The face of the target that our binder covers is a mixed one: neighbouring strands offer greasy side chains with charged ones beside them, and the loops around them are rich in proline and present exposed backbone. The target is Csx3, a CRISPR-associated protein from the bacterium Prosthecochloris marina, and the stretch we use may be only one domain of it. The binder is a nanobody, a single antibody domain that reaches its target mainly through three loops, CDR1, CDR2 and CDR3. Everything I say about binding here is inferred by computation; none of it has been observed in an experiment.

Here are the two chains, with residues numbered sequentially along each one as shown.

Target, Csx3: MEVYKIDLENNNILQLCMGDVPAQNDVLVQTVEKKLDELIAAKKIYGGEIIKINGPATLPIAFVLAHKLNHLYEAVAMYDPKLSKYVIVITHGPKYRVGDLVD

Starting nanobody: DVQLVESGGGLVQAGGSLGLSCAASGTLSSFNQMGWYRQAPGKQREMVATSATGFRPFYADSAKGRFTISRDNAKNTVYLQMNSLKPEDTAVYYCNYIAIDLGEGMEAYWGQGTQVTVSS

A model of the two together, with the target as the first chain:
């Protein structure tokens, strides 16, 4: 019985889905913050070159994801269902530019 | 208002395969998540797999490597292919539909369930 689910695959892919308990964004963002903090504290999220984010989210959830992940990865990418690619939305270095498409 | 019709349940031998389907009808949202949950006797209902429109699937650990969720968006239908079935997969399988609003959250709908029994 969960509001929202987050799994980490291969330390660089966050898999997201809506849970089976209906909730509004006030509860959703608290849930996402708590789950990310737990993954970071457990050192399952520890930074790197890129984090790829797949799955449905609300706009408030996307802001929490960006806030928690921005300083840990050189790049953050979000999956675009129509492009069938990840779109670079945050970058700190020369390897990636905002708007780049990656697999 | 969303109606869900599951089909494909039944009795199967351990090691076997079974395909489930669920068709959604009614007032459907263009952004939604469809998925499969299951509930065994005396246990809590658990997620098996979900598929949000156009996104890559989400799988529970128990399903990874054995089950595949897929969608036909034109038919508003979700499928669950279950391979290498075990007696512990015995449960009522429920289809779930979640209408997603990017600014406001979600509304959830459930099917009646279809029984899957895996004999040893």
């Amino acid at each position: 019985m969960e509001v929202y689910k987050i799994d980490l695959e291969n330390n660089n892919i966050l898999q997201l889905c809506m849970g089976d308990v209906p909730a509004q964004n006030d509860v959703l963002v608290q849930t996402v913050e708590k789950k990310l903090d737990e993954l970071i504290a457990a050192k399952k999220i520890y930074g790197g070159e890129i984090i790829k984010i797949n799955g449905p989210a609300t706009l408030p959830i996307a802001f929490v994801l960006a806030h928690k992940l921005n300083h840990l990865y050189e790049a953050v990418a979000m999956y675009d269902p129509k492009l069938s690619k990840y779109v670079i939305v945050i970058t700190h270095g020369p390897k990636y530019r905002v708007g780049d498409l990656v697999d | 208002d969303v109606q869900l019709v599951e089909s494909g349940g039944g009795l199967v031998q351990a090691g076997g395969s079974l395909g489930l389907s669920c068709a959604a009808s009614g007032t459907l949202s263009s952004f939604n998540q469809m998925g499969w949950y299951r509930q065994a006797p005396g246990k809590q209902r658990e997620m098996v797999a979900t598929s949000a429109t156009g996104f890559r699937p989400f799988y529970a650990d128990s399903a990874k490597g054995r089950f595949t969720i897929s969608r036909d968006n034109a038919k508003n239908t979700v499928y669950l292919q279950m391979n290498s079935l075990k007696p512990e997969d015995t449960a009522v399988y429920y289809c779930n539909y979640i209408a997603i609003d990017l600014g406001e959250g979600m509304e959830a709908y459930w099917g009646q369930g279809t029984q899957v029994t895996v004999s040893s």

Let's walk across the starting interface as it is modelled. From the binder's CDR2, Phe58 lies over the target's Lys5, Asp7, Gln15, Leu16 and Cys17. Phe55, also in CDR2, sits among the target's Asn54, Gly55, Pro56, Tyr79 and Pro81, and the backbone of Arg56 hydrogen-bonds to Asn54. From CDR1, the Gln33 side chain bonds to the backbone of the target's Met18. CDR3 runs along the target's loop from Pro22 to Asn25, and the binder's framework adds Tyr37, Arg45 and Trp110 around the target's Asp20. Each mutant below is compared with the parent sequence, meaning the best design at that moment.

The first mutant carries the replacement F55H, in CDR2. It is far less likely to bind, by the model, and the parent sequence stands. Phe55 touches Asn54, Gly55, Pro56, Tyr79 and Pro81 of the target; with His55 the model finds no placement it trusts, so there are no new contacts to read. A likely reason is that histidine, smaller and more polar, fills this proline- and tyrosine-lined site poorly.

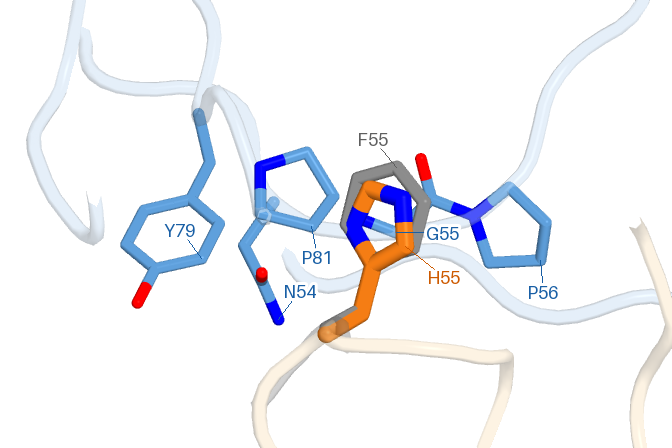
F55H in close-up, with the old side chain in gray, the new one in orange and the target's Asn54, Gly55, Pro56, Tyr79 and Pro81 in blue. These views use one predicted model apiece and draw its polar contacts as dashes; some don't hold up in repeat predictions, and the text doesn't count them.

Next, still in CDR2, comes F58N. This replacement is predicted to be severely damaging, and it is not kept. Phe58 covers the target's Lys5, Asp7, Gln15, Leu16 and Cys17, whereas the Asn58 mutant has no reliable modelled pose. Asparagine is small and polar, so it probably cannot replace the broad greasy contact of the phenylalanine.

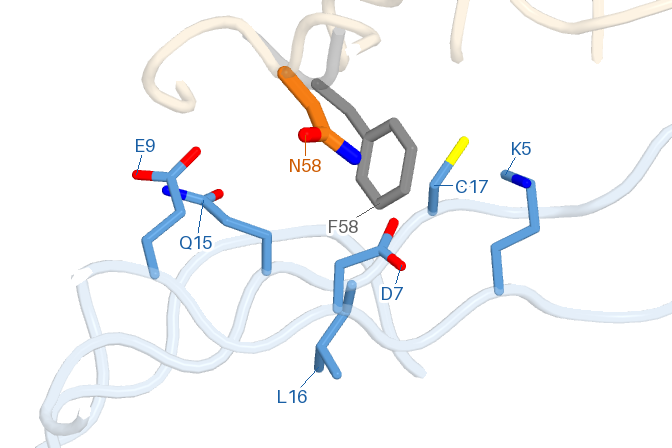
F58N in close-up, with the target's Lys5, Asp7, Glu9, Gln15, Leu16 and Cys17.

Now to CDR1, and the replacement Q33V. The mutant falls far behind in the prediction, so the parent sequence is unchanged. The Gln33 side chain hydrogen-bonds to the backbone of the target's Met18 and also rests against that residue. Valine's side chain cannot hydrogen-bond at all, which may be why the model loses its confidence in where the binder sits.

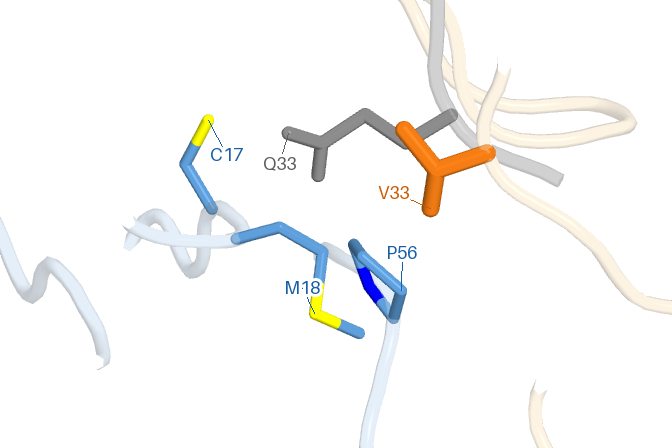
Q33V in close-up, with the target's Cys17, Met18 and Pro56.

Back to position 55, this time with F55W. The mutant underperforms in silico, plainly but not catastrophically, and is set aside. Trp55 reaches the same five target residues as Phe55: Asn54, Gly55, Pro56, Tyr79 and Pro81. The contacts therefore don't explain the drop; tryptophan's extra bulk may simply fit less comfortably.

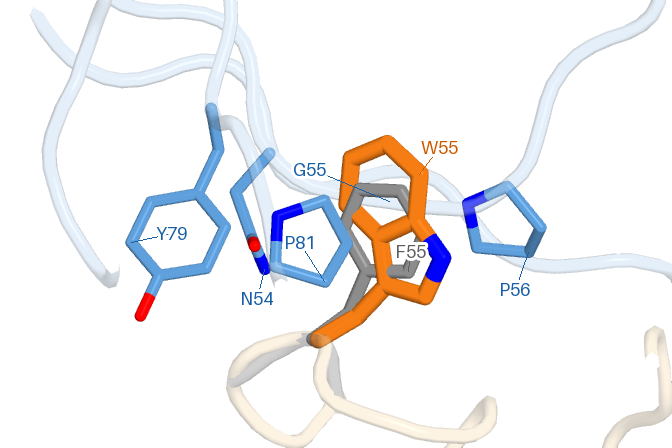
F55W in close-up, with the target's Asn54, Gly55, Pro56, Tyr79 and Pro81.

At position 58, the next replacement is F58L. The modelled interface deteriorates badly, and the parent sequence remains in place. Phe58 lies on Lys5, Asp7, Gln15, Leu16 and Cys17 of the target, and Leu58 gives no dependable pose from which to list contacts. Leucine is greasy too, so greasiness alone seems not to be enough here; the flat aromatic ring appears to matter.

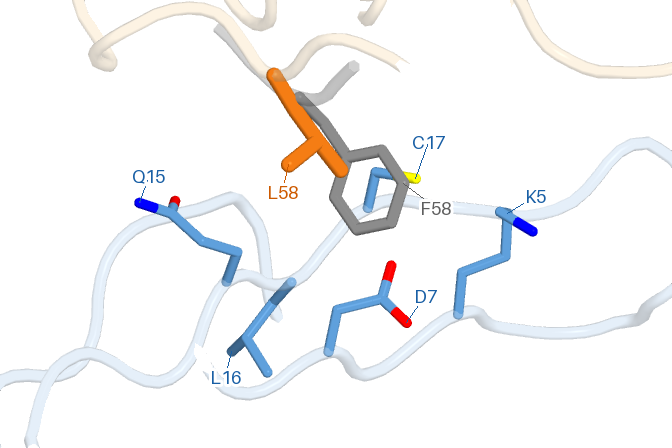
F58L in close-up, with the target's Lys5, Asp7, Gln15, Leu16 and Cys17.

The same position then receives an arginine, F58R. By the model this mutant is much less likely to bind, and it goes no further. The site does include the acidic Asp7, which might welcome a positive charge, but it also holds Lys5, which would repel one, and the greasy Leu16 and Cys17. Whatever the balance, Arg58 leaves the model unsure how the two proteins meet, and charge seems a poor substitute for the aromatic ring.

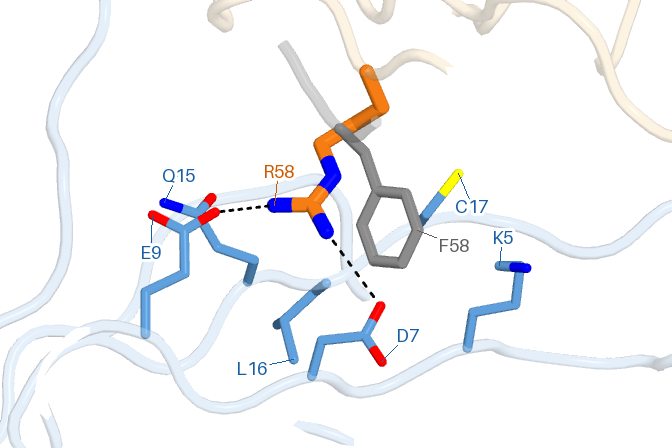
F58R in close-up, with the target's Lys5, Asp7, Glu9, Gln15, Leu16 and Cys17.

Serine follows at the same place: F58S. This one is predicted to be heavily damaging, and the parent sequence carries on. The phenylalanine's contacts with Lys5, Asp7, Gln15, Leu16 and Cys17 have no confident successor in the model. Serine is tiny and polar, so most of the surface that covered this patch is presumably gone.

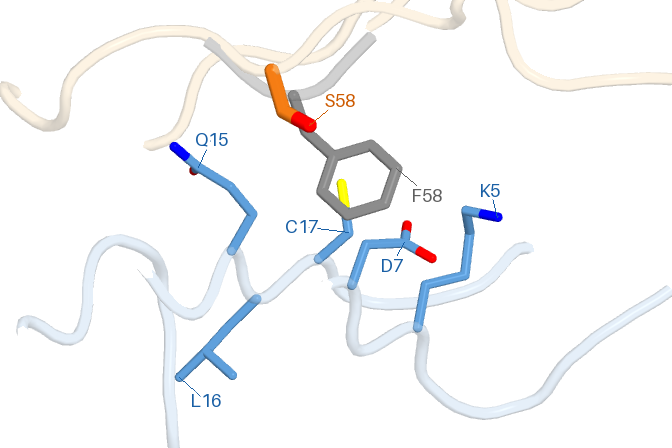
F58S in close-up, with the target's Lys5, Asp7, Gln15, Leu16 and Cys17.

We move to CDR1 for L28I, a swap between two greasy side chains of equal size. The mutant comes out ahead in the prediction and becomes the parent sequence. Yet neither Leu28 nor Ile28 keeps a steady contact with the target. Elsewhere, the binder's Lys64 gains a salt bridge with the target's Asp7, while Ile98 lets go of Met18 and Leu102 loses a backbone-to-backbone hydrogen bond with Leu59. The new salt bridge may help, but how a change at position 28 would bring it about is not visible in the contacts.

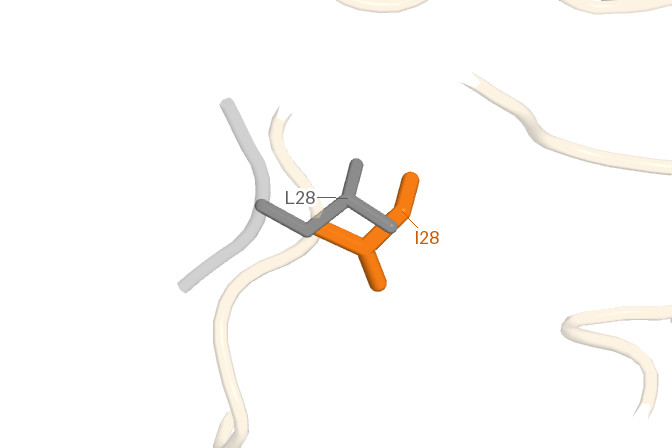
L28I in close-up, where no target residue is close enough to be drawn.

With Ile28 in place, the next replacement is F58Y. The mutant is less likely to bind, by the model, and the parent sequence holds. Tyr58 keeps its contact with Lys5, Asp7, Gln15 and Cys17 and adds a hydrogen bond to Asp7, but it no longer packs against Leu16. The salt bridge between the binder's Lys64 and that same Asp7 also disappears. One plausible reading is that the added hydroxyl's bond does not repay those losses.

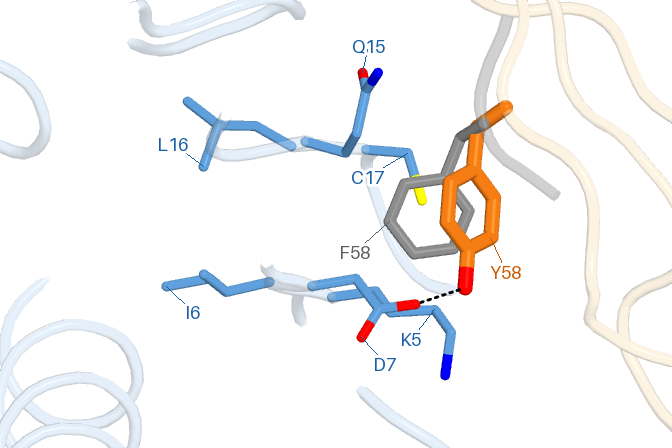
F58Y in close-up, with the target's Lys5, Ile6, Asp7, Gln15, Leu16 and Cys17.

Position 55 returns with F55S. The replacement is predicted to be very damaging, and it is dropped. Phe55 nestles against the target's Asn54, Gly55, Pro56, Tyr79 and Pro81; for Ser55 the model offers no pose worth trusting. As with histidine, the likely trouble is a smaller, more polar side chain where a large greasy one had been.

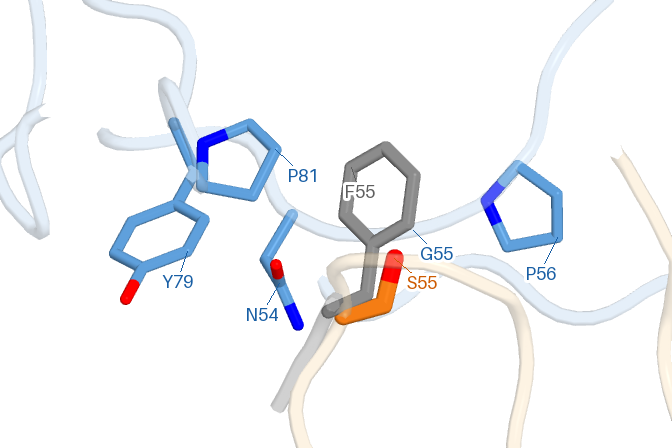
F55S in close-up, with the target's Asn54, Gly55, Pro56, Tyr79 and Pro81.

Two residues earlier in CDR2 sits Thr53, and the replacement is T53K. The mutant falls behind in silico, and the parent sequence is retained. Both Thr53 and Lys53 only graze the target's Pro81. Further away, the picture is mixed: Ile98 again rests on Met18 and Leu102 regains its contacts with Leu59, while Lys64 loses its salt bridge with Asp7. Asp61 also moves out of the range where its negative charge sat close to that of Asp7. Losing the salt bridge may weigh most, though the contacts do not settle it.

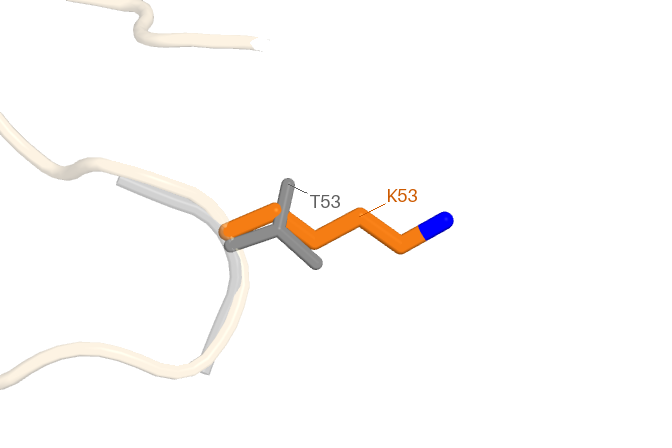
T53K in close-up, where no target residue is close enough to be drawn.

F58S now appears again, this time alongside Ile28. The modelled interface once more worsens sharply, and the parent sequence is kept. Phe58 still covers Lys5, Asp7, Gln15, Leu16 and Cys17 in this background, and Ser58 again leaves no confident arrangement. Ile28 evidently does not rescue the loss of the large aromatic side chain.

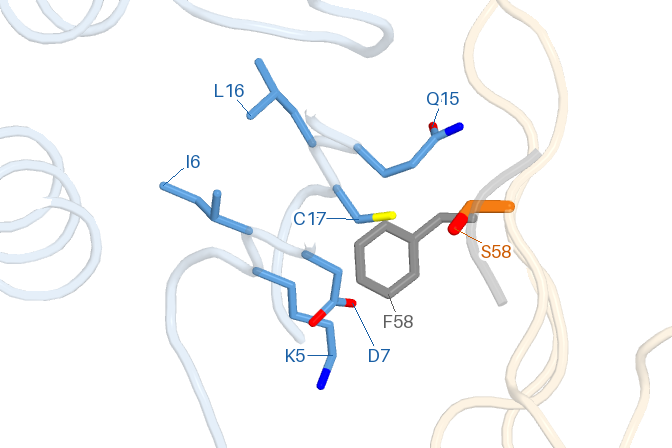
F58S, in the background that carries Ile28, with the target's Lys5, Ile6, Asp7, Gln15, Leu16 and Cys17.

In CDR3, the replacement M106K exchanges a greasy side chain for a long, charged one. It is predicted to be advantageous, and the mutant becomes the parent sequence. Met106 packs against the target's Pro22, while Lys106 makes only slight contact with it. So the design improves in the model while giving up a contact, with no recorded gain elsewhere, and the contacts leave the result unexplained.

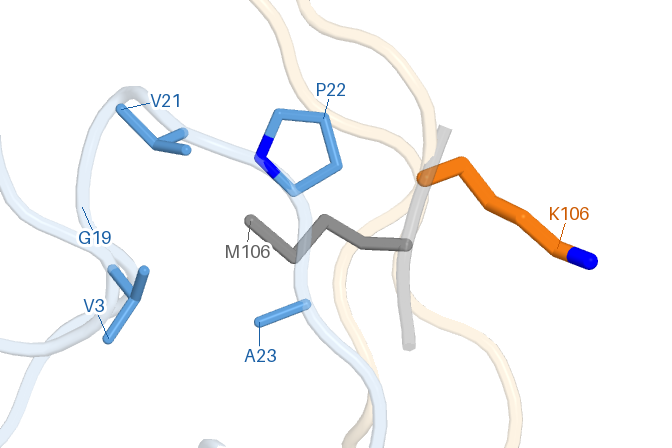
M106K in close-up, with the target's Val3, Gly19, Val21, Pro22 and Ala23.

Also in CDR3, we come to E104G. The mutant outperforms its parent in silico and takes over as the parent sequence. The Glu104 side chain lies on the target's Gln24 and Asn25 and hydrogen-bonds to both the side chain and the backbone of Asn25. Gly104 gives all that up, grazing only Met18, Ala23, Leu28 and Thr58. In return, the backbones of the binder's Leu102 and Gly103 bond to Asn25, and that of Gly105 bonds to the backbone of Ala23. Having no side chain, glycine may let the loop settle closer to the target.

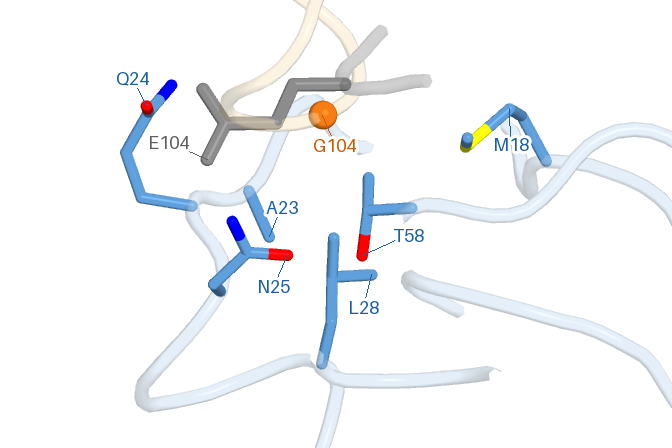
E104G in close-up, with the target's Met18, Ala23, Gln24, Asn25, Leu28 and Thr58.

The same position is then given an aspartate, G104D. This replacement is predicted to be damaging, so Gly104 stays. Asp104 barely meets the target's Gln24, and all three backbone hydrogen bonds, from Leu102 and Gly103 to Asn25 and from Gly105 to Ala23, are lost. That agrees with the idea that a side chain here gets in the way of the loop's close approach.

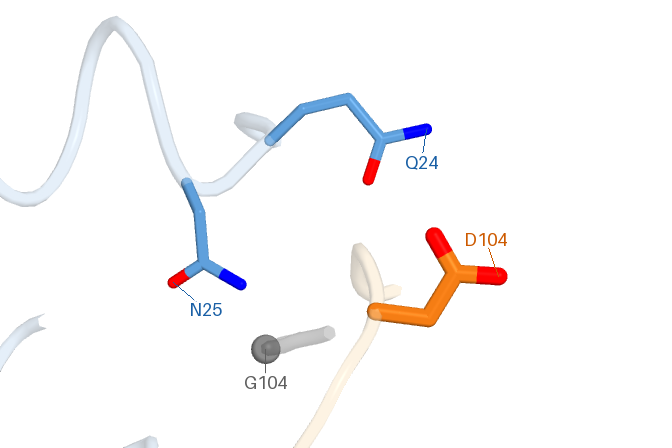
G104D in close-up, with the old binder laid onto the new pose and the target's Gln24 and Asn25 drawn.

Over in CDR2, R56I trades a charged side chain for a greasy one. The replacement is predicted to be tolerated: the mutant ranks about level with the parent sequence, which is kept. Arg56 and Ile56 both pack against the target's Asn54 and Tyr79, and both bond to Asn54 through their own backbone. Since that bond does not depend on the side chain, it plausibly survives the swap.

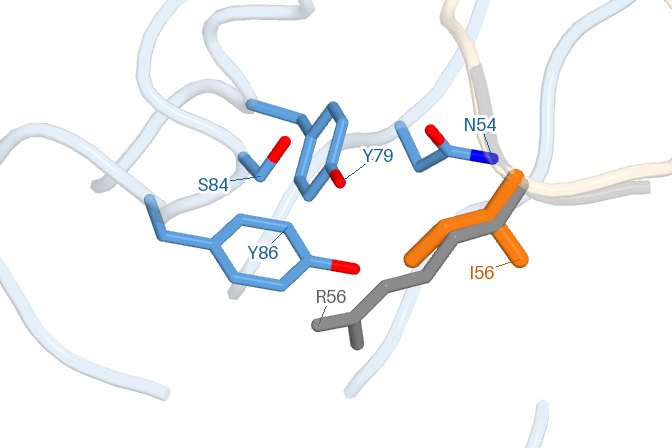
R56I in close-up, with the target's Asn54, Tyr79, Ser84 and Tyr86.

In CDR3 again, the replacement is D101Y. The mutant is far less likely to bind, by the model, and the parent sequence is untouched. Asp101 and Tyr101 alike just brush the target's Thr58, so the direct contact says little. Around them, Ile98 and Lys106 now pack on Met18, but the Lys64 salt bridge with Asp7 goes, as does the Leu102 bond to Asn25, and Gly103 keeps only a different bond to Asn25. The much bulkier tyrosine may push the loop out of its preferred path.

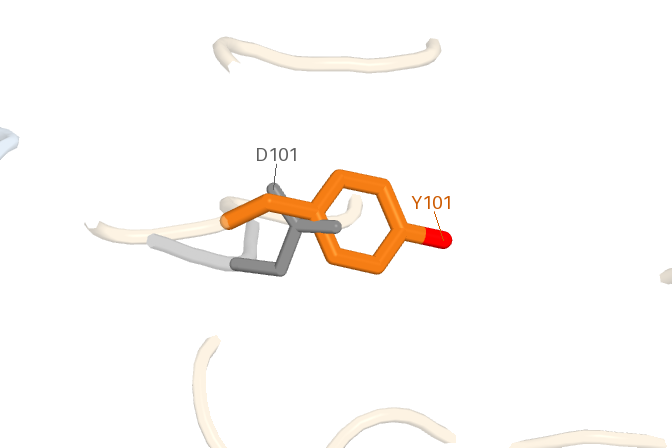
D101Y in close-up, where no target residue is close enough to be drawn.

The best design overall, then, is the parent sequence that carries L28I, M106K and E104G. It is predicted to be far better than the starting nanobody, with a confidently modelled interface.

Final nanobody: DVQLVESGGGLVQAGGSLGLSCAASGTISSFNQMGWYRQAPGKQREMVATSATGFRPFYADSAKGRFTISRDNAKNTVYLQMNSLKPEDTAVYYCNYIAIDLGGGKEAYWGQGTQVTVSS

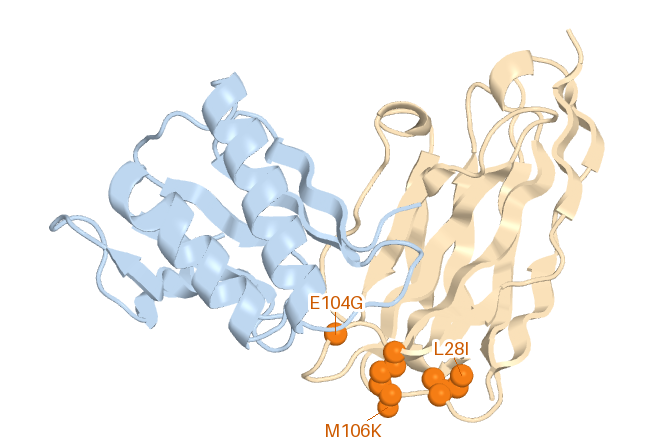
The whole final complex, with the target in pale blue, the binder in pale orange and the side chains that differ from the start shown as orange spheres.

What does this target want from a binder? The predictions favor a large aromatic anchor at two CDR2 positions. At 58, over Lys5, Asp7, Gln15, Leu16 and Cys17, phenylalanine does best; tyrosine is a lesser choice, and leucine, asparagine, arginine and serine are all to be avoided. At 55, beside Pro56, Tyr79 and Pro81, phenylalanine again leads, tryptophan trails, and histidine and serine fail badly. At 33, the model prefers glutamine, whose side chain can bond to the backbone of Met18, over valine, which cannot.

In CDR3, the loop seems to want its backbone close to Ala23 and Asn25. Glycine at 104 suits that better than glutamate or aspartate, and a bulky tyrosine at 101 is best avoided. Position 56 is more forgiving, since arginine and isoleucine score alike in the model while the backbone bond to Asn54 remains. Lysine at 106 and isoleucine at 28 are favored, and lysine at 53 is not, but the contacts give no firm reason for any of these three. And a salt bridge from Lys64 to Asp7 accompanies the better designs, which makes it worth preserving, though no mutant tests it directly.